Editing an antibody Fv against a PilZ domain-containing protein

The target is a PilZ domain-containing protein from Candidatus Firestonebacteria: MFEKRRNSRVNTIVKVDIFNYFSGKFIANGYITDVSYGGMRVESNKHFGDEDDILLKFVLNNGQYFENIKGRIVRTGKESFTYFYAIKFIDVSLRDKIRLWFYSKKMAKSDLN

The starting Fv, with heavy chain (HC) and light chain (LC) each numbered sequentially, is: VH: EVKLLESGPGLVQPSQTLSLTCTVSGFSLTDSYLSWVRQPPGKGLEWIAAINSWGESGYNSALKSRLSINRDTSKSQVFLKMNSLQTEDTAIYFCTRRGGDPVRSYWGPGTMVTVSS VL: DIQMTQSPPSLSASLGDKVTITCQASQDISDIVAWYQQKPGKAPRQLIRYASTLVLGTPSRFSGSGSGRDFSFSISNVASEDIASYYCLQDYKLYTFGAGTKLEIK

Structure prediction before any mutation:
Amino acid sequence: MFEKRRNSRVNTIVKVDIFNYFSGKFIANGYITDVSYGGMRVESNKHFGDEDDILLKFVLNNGQYFENIKGRIVRTGKESFTYFYAIKFIDVSLRDKIRLWFYSKKMAKSDLN
Amino acid sequence: EVKLLESGPGLVQPSQTLSLTCTVSGFSLTDSYLSWVRQPPGKGLEWIAAINSWGESGYNSALKSRLSINRDTSKSQVFLKMNSLQTEDTAIYFCTRRGGDPVRSYWGPGTMVTVSS
Amino acid sequence: DIQMTQSPPSLSASLGDKVTITCQASQDISDIVAWYQQKPGKAPRQLIRYASTLVLGTPSRFSGSGSGRDFSFSISNVASEDIASYYCLQDYKLYTFGAGTKLEIK
Repeated sequence: MFEKRRNSRVNTIVKVDIFNYFSGKFIANGYITDVSYGGMRVESNKHFGDEDDILLKFVLNNGQYFENIKGRIVRTGKESFTYFYAIKFIDVSLRDKIRLWFYSKKMAKSDLN
Repeated sequence: EVKLLESGPGLVQPSQTLSLTCTVSGFSLTDSYLSWVRQPPGKGLEWIAAINSWGESGYNSALKSRLSINRDTSKSQVFLKMNSLQTEDTAIYFCTRRGGDPVRSYWGPGTMVTVSS
Repeated sequence: DIQMTQSPPSLSASLGDKVTITCQASQDISDIVAWYQQKPGKAPRQLIRYASTLVLGTPSRFSGSGSGRDFSFSISNVASEDIASYYCLQDYKLYTFGAGTKLEIK
């Protein structure tokens, strides 16, 4: 059995919408399993190419809304019919970096408790 | 094993259309991000165009009006066309694929294109 | 468009030296810089991505640093096989190569 275990520290399911960088067209939904100021990990039932550029739109558990975040798929994995992606944020404003940094610190404190 | 190989006409005349082919093996075009990069003799590298895994394209803004990039996924080929050739379009043209972490980018050996009357 | 100002245009070094090449971006591009080596008559080879991350197979004597607008690439203990031209690349927004740096060994 080679099914990859989900190892998420997200307290609630957080949805992310994924768009094609060149056209802006919607590709898929995914679920954020981890997020930091520099990137996120996502599960999806859709296959993406390695090192593709994408645009991301999501609302975090604290209600903060992010859109037009440019990401790059830097690592992929597959388990049965589920794909796992590591996404590096490429173009993130300073304001959005700060918001993500504080969110990731809050999540780290929760994990310690 | 990942391989890319460029092919083209070699010598072309000004005002003609350049047609280049990148033939790939060891991966699917629907899983990859490819670019064309050129290098005039004795000069630096210049990015020209890219095509992503979904077949959408991006272009160097200075060249965009003369360029198109397409693909045939069943033949594992990516095509570059450049209209209205000029002598300054003389260069080695490379096809390149992004590498996934931690793997380096993949490059073909390049194909020389000379634009001369 | 994003400009990448690379310097110096050429370097001459002795075996065992440390050399440093710089690139300055015309705007903040985070760490989205790669470094390439190109030997005469060959295709470029990526050495570093994301400013400081060595790709698989890059010798540890190569290093990179920087974020924002200012980036550095260094070779410690320069060897004869390091004779090449070196290019920075931003792929933050489309692609822009620096003008290149030719390294010669004395």

Every structure and every effect on binding described here is a computed prediction, not a measurement.

Trial 1 makes HC D31S and LC S30H, and the pair underperforms the starting design in silico. HC D31 hydrogen bonds to target H47. Serine keeps the backbone-to-backbone bond with target D50 but loses H47. LC H30 gains a hydrogen bond to target D91, while HC E56 slips off target N20. The losses may outweigh the gain, though neither edit is tested alone. The starting design remains the current lead.

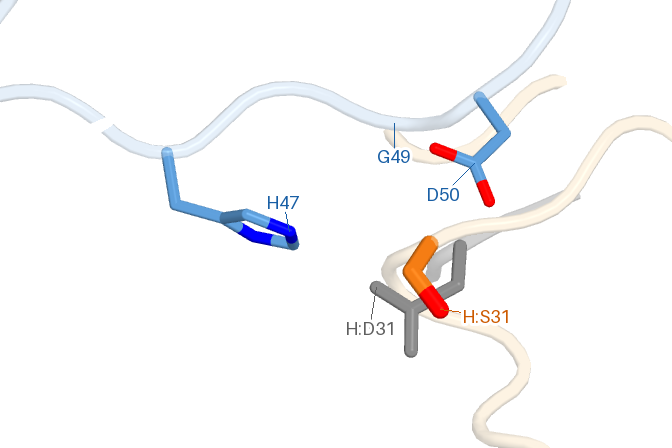
HC D31S near target H47, G49 and D50, with the old side chain gray, the new one orange and target residues blue. Only one of the repeated predictions is pictured each time, with dashes for its possible hydrogen bonds; only those that persist from model to model count as bonds in the text.

Trial 2 is HC S53T/S57P, and computed binding goes down. In CDR-H2, S53 hydrogen bonds to target D52 through both backbone and side chain. Threonine adds some packing there but loses the backbone bond. P57 gives up serine's faint contact with target F22, and LC Y50 picks up a hydrogen bond to target E51. A branched residue and a proline both restrict the backbone, so either might distort the loop.

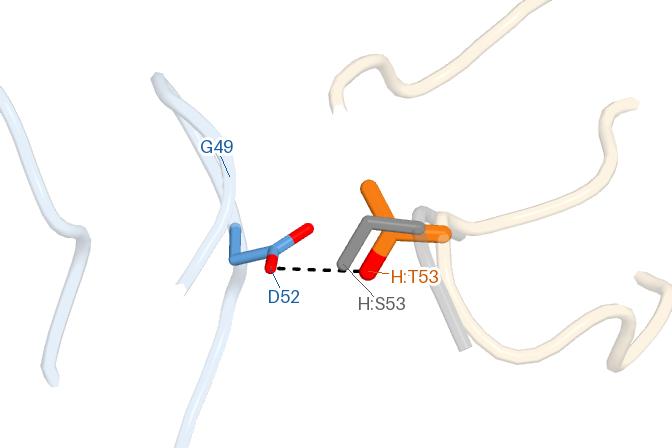
HC S53T with target G49 and D52.

With HC E56Q/G99R in trial 3, computed binding drops sharply. HC E56 lies against target N20 and F22, and HC G99 in CDR-H3 just grazes target E51. The variant has no reliable predicted arrangement, so its contacts can't be read. Removing the charge or replacing a glycine with something bulky could each be responsible.

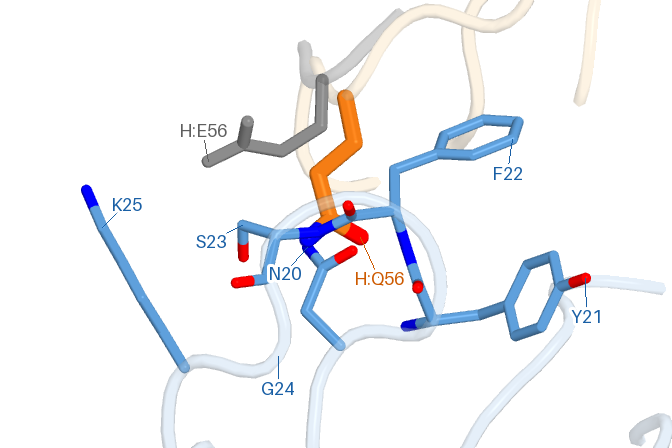
HC E56Q laid onto the earlier design's pose, beside target N20 through K25.

Trial 4, HC W54K/D101E, underperforms heavily in silico. The HC W54 ring rests on target I27, F48, D52 and I54, a mostly hydrophobic patch, whereas lysine only hydrogen bonds to the backbone of target H47. In CDR-H3, E101 still touches target R75 but lacks the salt bridge D101 makes. Losing the ring's broad contact is a plausible cause, although the edits aren't separated.

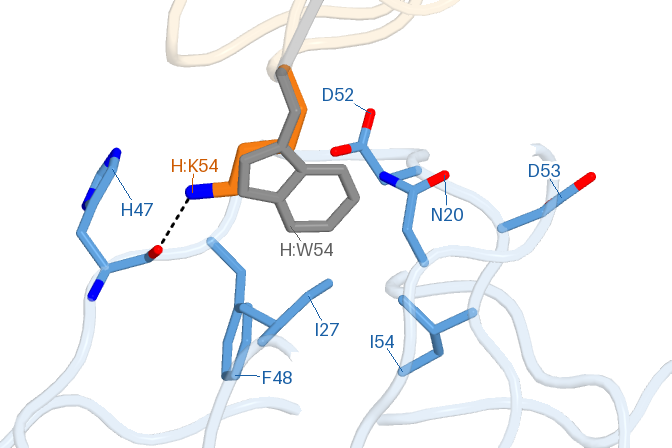
HC W54K among target N20, I27, H47, F48, D52, D53 and I54.

Trial 5 makes HC D101Y alone, which outperforms the current lead in silico. The salt bridge to target R75 gives way to a hydrogen bond plus packing against the same arginine. Nearby, HC Y33 gains contact with target E51, and LC R49 forms a salt bridge to it. Tyrosine offers both a flat ring and a polar tip, and removing a negative charge may also help near the target's acidic D50 to D53 loop. This edit is carried forward.

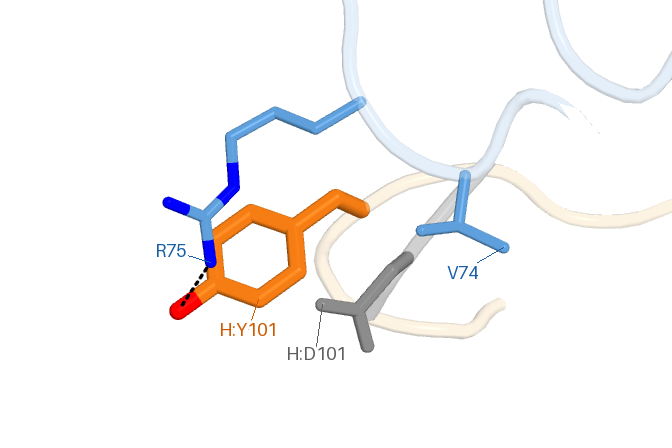
HC D101Y with target V74 and R75.

In trial 6, HC G100D/LC Y92D sends computed binding far down. The new HC aspartate sits close to target D50 and E51. The LC aspartate keeps a backbone bond to target K70, but trades tyrosine's contacts with target I90 and D91 for a negative charge beside the latter. LC K93 gains a salt bridge to target D91, while HC Y33, W54 and Y101 all lose packing. Both edits put acid next to acid, so repulsion is a likely explanation.

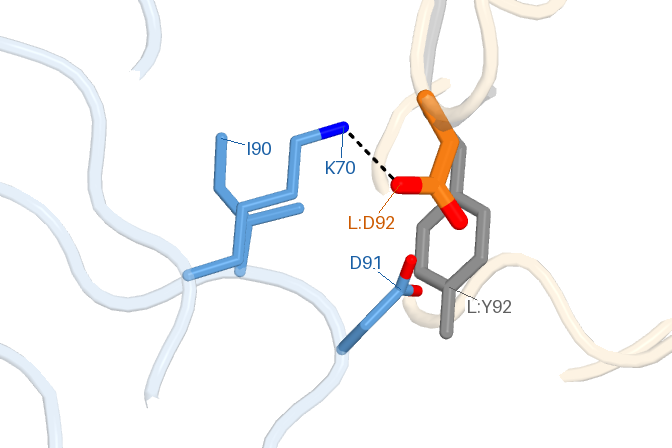
LC Y92D with target K70, I90 and D91.

Trial 7 pairs HC A50L with LC D91Y and falls far short of the current lead in silico. HC A50 only brushes target F22, while LC D91 in CDR-L3 holds target R72 with a salt bridge and a backbone hydrogen bond. No dependable complex is predicted. Tyrosine cannot supply that salt bridge, and leucine may crowd its surroundings, but this pair doesn't say which matters.

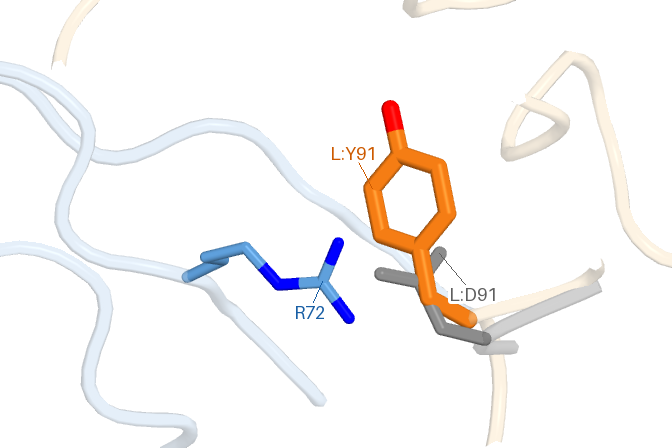
LC D91Y laid onto the earlier design's pose, next to target R72.

Trial 8 is LC K93R, and computed binding is essentially unchanged. The lysine skims target Y21 and K70, and arginine forms a salt bridge with target D91. An exposed ion pair competes with water, which may be why it adds nothing evident. The current lead keeps lysine.

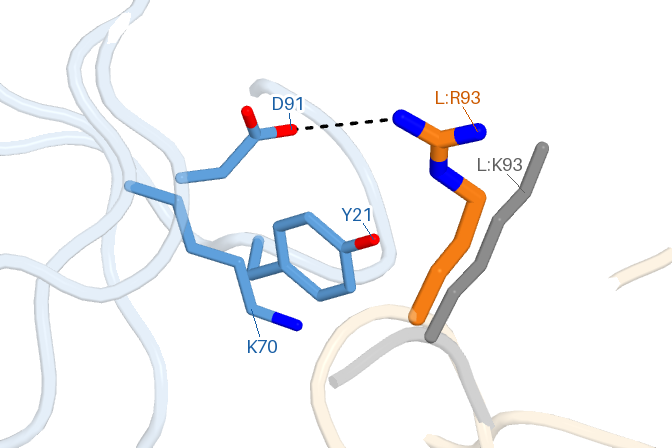
LC K93R with target Y21, K70 and D91.

HC T30S, in trial 9, performs about level with the current lead in silico. This CDR-H1 threonine has only glancing contact with target H47 and G49, and serine retains a trace of the latter. The methyl group seems to matter little at this edge, and the edit isn't kept.

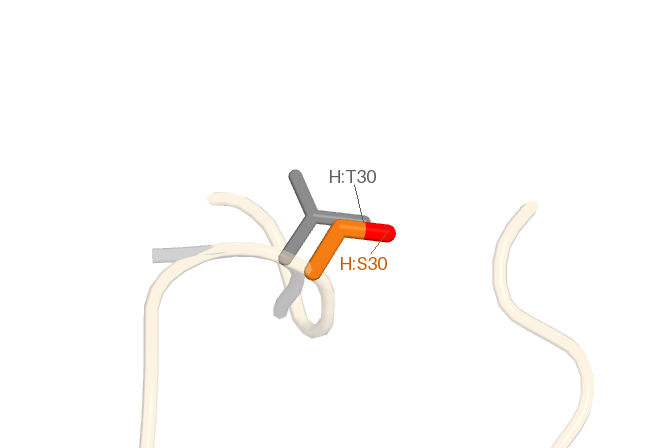
HC T30S, with no target residue close enough to draw.

Trial 10 makes HC E56N, and computed binding falls steeply. In the current lead, the glutamate hydrogen bonds to target N20 and to both the side chain and backbone of target S23, while lying against N20 and F22. Asparagine keeps the N20 bond and F22 contact but loses S23. This isolates position 56 as sensitive. Shorter reach could explain it, and charge may matter too, since the earlier pair containing the equally long glutamine also underperforms.

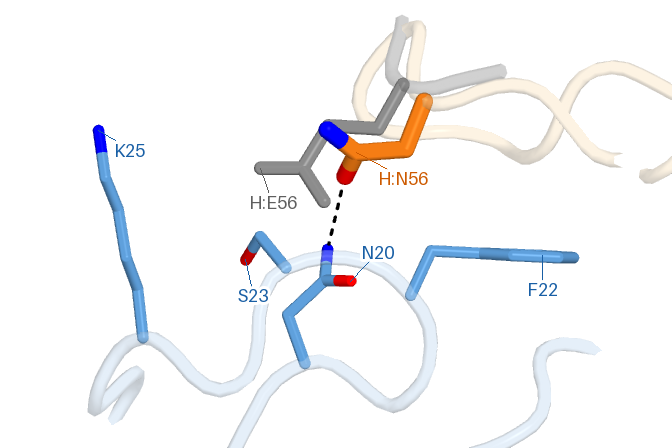
HC E56N with target N20, F22, S23 and K25.

For trial 11 the edit is HC G58A, and computed binding holds roughly steady. The added methyl turns a marginal contact with target F22 into real packing. There appears to be room for it, but with no clear benefit the current lead keeps glycine.

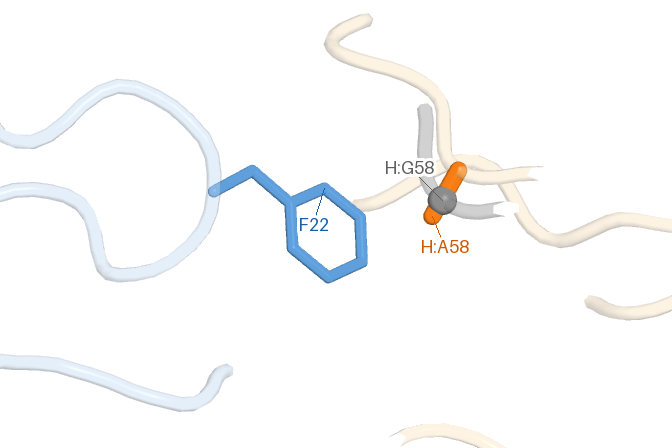
HC G58A beside target F22.

Trial 12 combines HC G58A with LC D91Y and underperforms by a wide margin in silico. The complex can't be placed with confidence. Since the alanine near target F22 is neutral alone, the evidence points to LC D91Y, presumably through loss of the salt bridge to target R72 or the ring's bulk. The aspartate-to-tyrosine swap that helps beside target R75 doesn't transfer to this arginine.

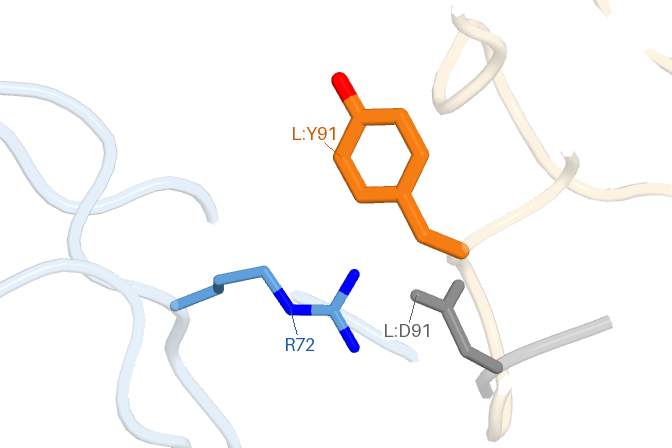
LC D91Y beside target R72.

Computed binding goes down a long way in trial 13, with HC A50V/E56K. No trustworthy structure emerges. Valine enlarges a small residue near target F22, and lysine reverses the charge of the glutamate that engages target N20 and S23, not far from target K25. That fits the sensitivity of HC 56, though valine may contribute.

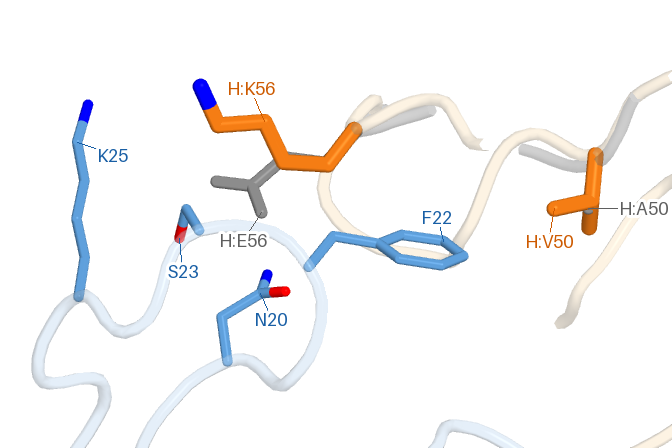
HC A50V/E56K laid onto the earlier design's pose, with target N20, F22, S23 and K25.

Trial 14, HC S32T/LC Y50R, strongly underperforms in silico. HC S32 sits at the fringe of target G49, D50 and D52, and LC Y50 in CDR-L2 leans on target K88. The variant's placement is too uncertain to give contacts. Arginine would bring positive charge toward that lysine, a reasonable suspect, but the threonine can't be cleared.

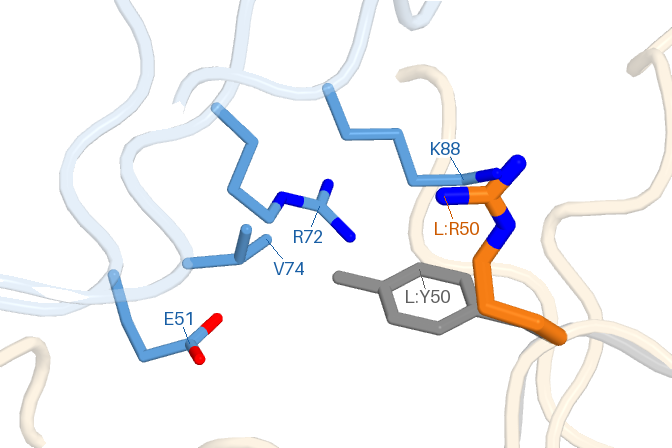
LC Y50R laid onto the earlier design's pose, among target E51, R72, V74 and K88.

Trial 15 makes HC S32I/G58S, and computed binding declines. Isoleucine keeps only a slight touch on target D50, and serine makes no lasting target contact. The clearer changes are indirect: HC Y33 loses its packing with target F22 and E51, and HC N52 loses its packing with F22. One or both edits may shift the residues that surround that phenylalanine.

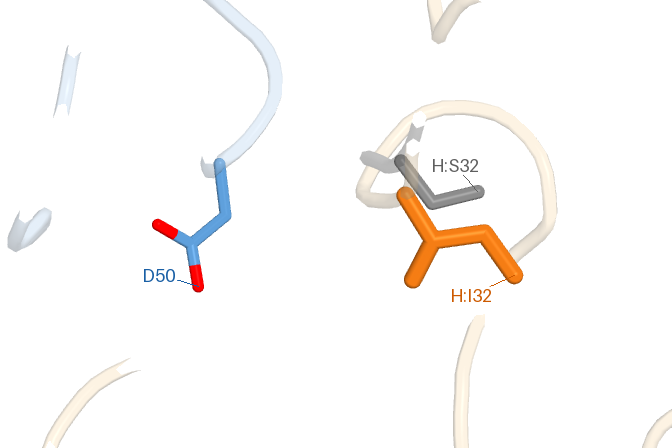
HC S32I near target D50.

Trial 16 is HC N52D/G100N, and computed binding goes up. HC D52 preserves asparagine's hydrogen bond to target N20 and contact with F22, despite sitting near the like charge of target D52. HC N100 reaches target D50 and hydrogen bonds to it, as a neutral amide can without the repulsion an aspartate would face. HC A50 now meets target F22 and HC E56 forms a salt bridge with target K25, while HC W54 sheds contacts with target N20, D52 and I54. Credit can't be divided, and both edits join the current lead.

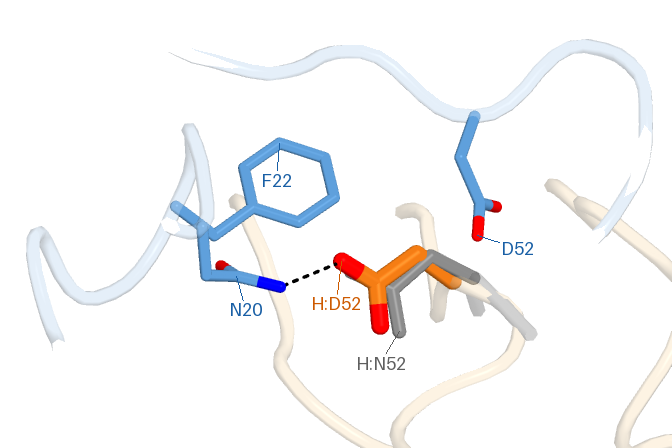
HC N52D with target N20, F22 and D52.

HC G58L/LC D31E, in trial 17, underperforms severely in silico. Leucine is much larger than the alanine tolerated near target F22, and glutamate lengthens the CDR-L1 side chain that forms a salt bridge with target K88. Crowding or altered bridge geometry is possible, but without a credible predicted complex the cause stays open.

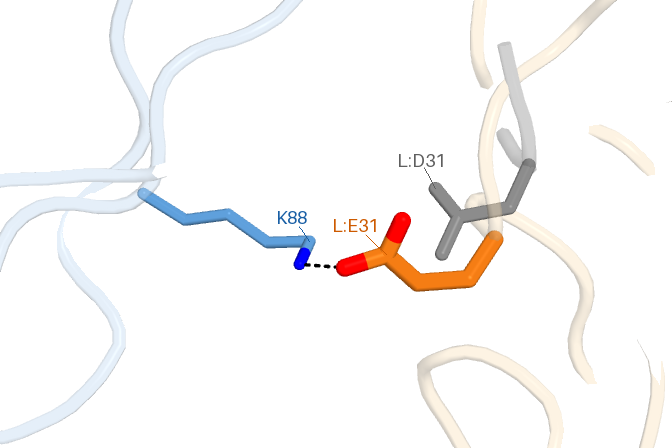
LC D31E beside target K88.

Trial 18 makes HC P102R/LC Y92V and outperforms the current lead in silico. The CDR-H3 proline has no stable target contact, whereas arginine forms salt bridges with target D50 and E51. HC N100 and Y101 gain hydrogen bonds to D50 as well. LC V92 keeps the backbone bond to target K70 and still rests against target D91, but gives up the hydrogen bond there and the I90 contact. Some other contacts fade, including HC W54 with target F48. Charge pairing at the acidic loop is an attractive explanation, though the valine's share is unknown. Both edits are kept.

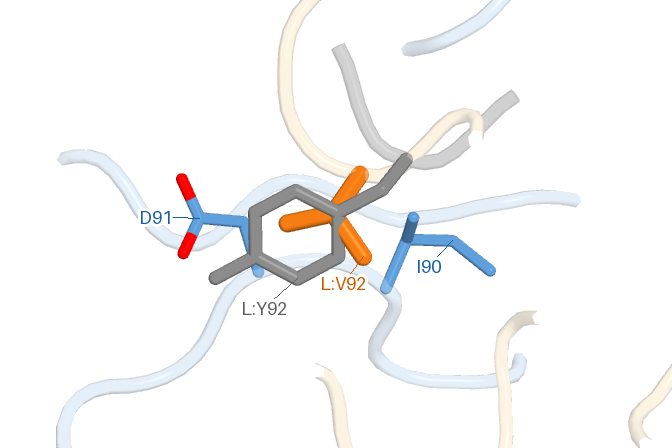
LC Y92V with target I90 and D91.

The best design overall carries HC N52D/G100N/D101Y/P102R and LC Y92V. It far outperforms the starting design in silico, with a confidently predicted interface: VH: EVKLLESGPGLVQPSQTLSLTCTVSGFSLTDSYLSWVRQPPGKGLEWIAAIDSWGESGYNSALKSRLSINRDTSKSQVFLKMNSLQTEDTAIYFCTRRGNYRVRSYWGPGTMVTVSS VL: DIQMTQSPPSLSASLGDKVTITCQASQDISDIVAWYQQKPGKAPRQLIRYASTLVLGTPSRFSGSGSGRDFSFSISNVASEDIASYYCLQDVKLYTFGAGTKLEIK

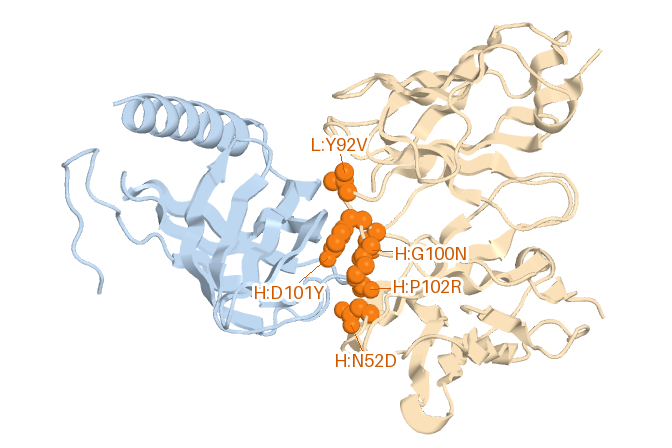
The final complex, with the target pale blue, the binder pale orange and side chains that differ from the start as orange spheres.

The predictions favor meeting the target's acidic D50 to D53 loop with positive charges and hydrogen bond donors from CDR-H3. HC R97, R98 and R102 supply salt bridges, N100 supplies a neutral amide, and tyrosine at HC 101 lies along target I73 to R75. Around target N20, F22 and S23, they favor glutamate at HC 56, supported by Y33, a short polar residue at 52, and small residues at 50 and 58. HC S53 bonds to target D52 and W54 covers target I27, though the case for those two rests on paired edits.

On the LC, the predictions favor aspartates facing the target's basic residues: D91 against target R72 has the strongest evidence, with D31 against K88 and D28 against K97 also present. LC Y50 and I32 provide packing around target K88 and I90, and LC 92 can be tyrosine or valine, bonding through its backbone to target K70. The changes to avoid most clearly are shortening and neutralizing HC E56 and putting tyrosine at LC 91. Paired edits also warn against acids at HC 100 or LC 92, arginine at LC 50, and extra bulk at HC 32, 50, 58 or 99.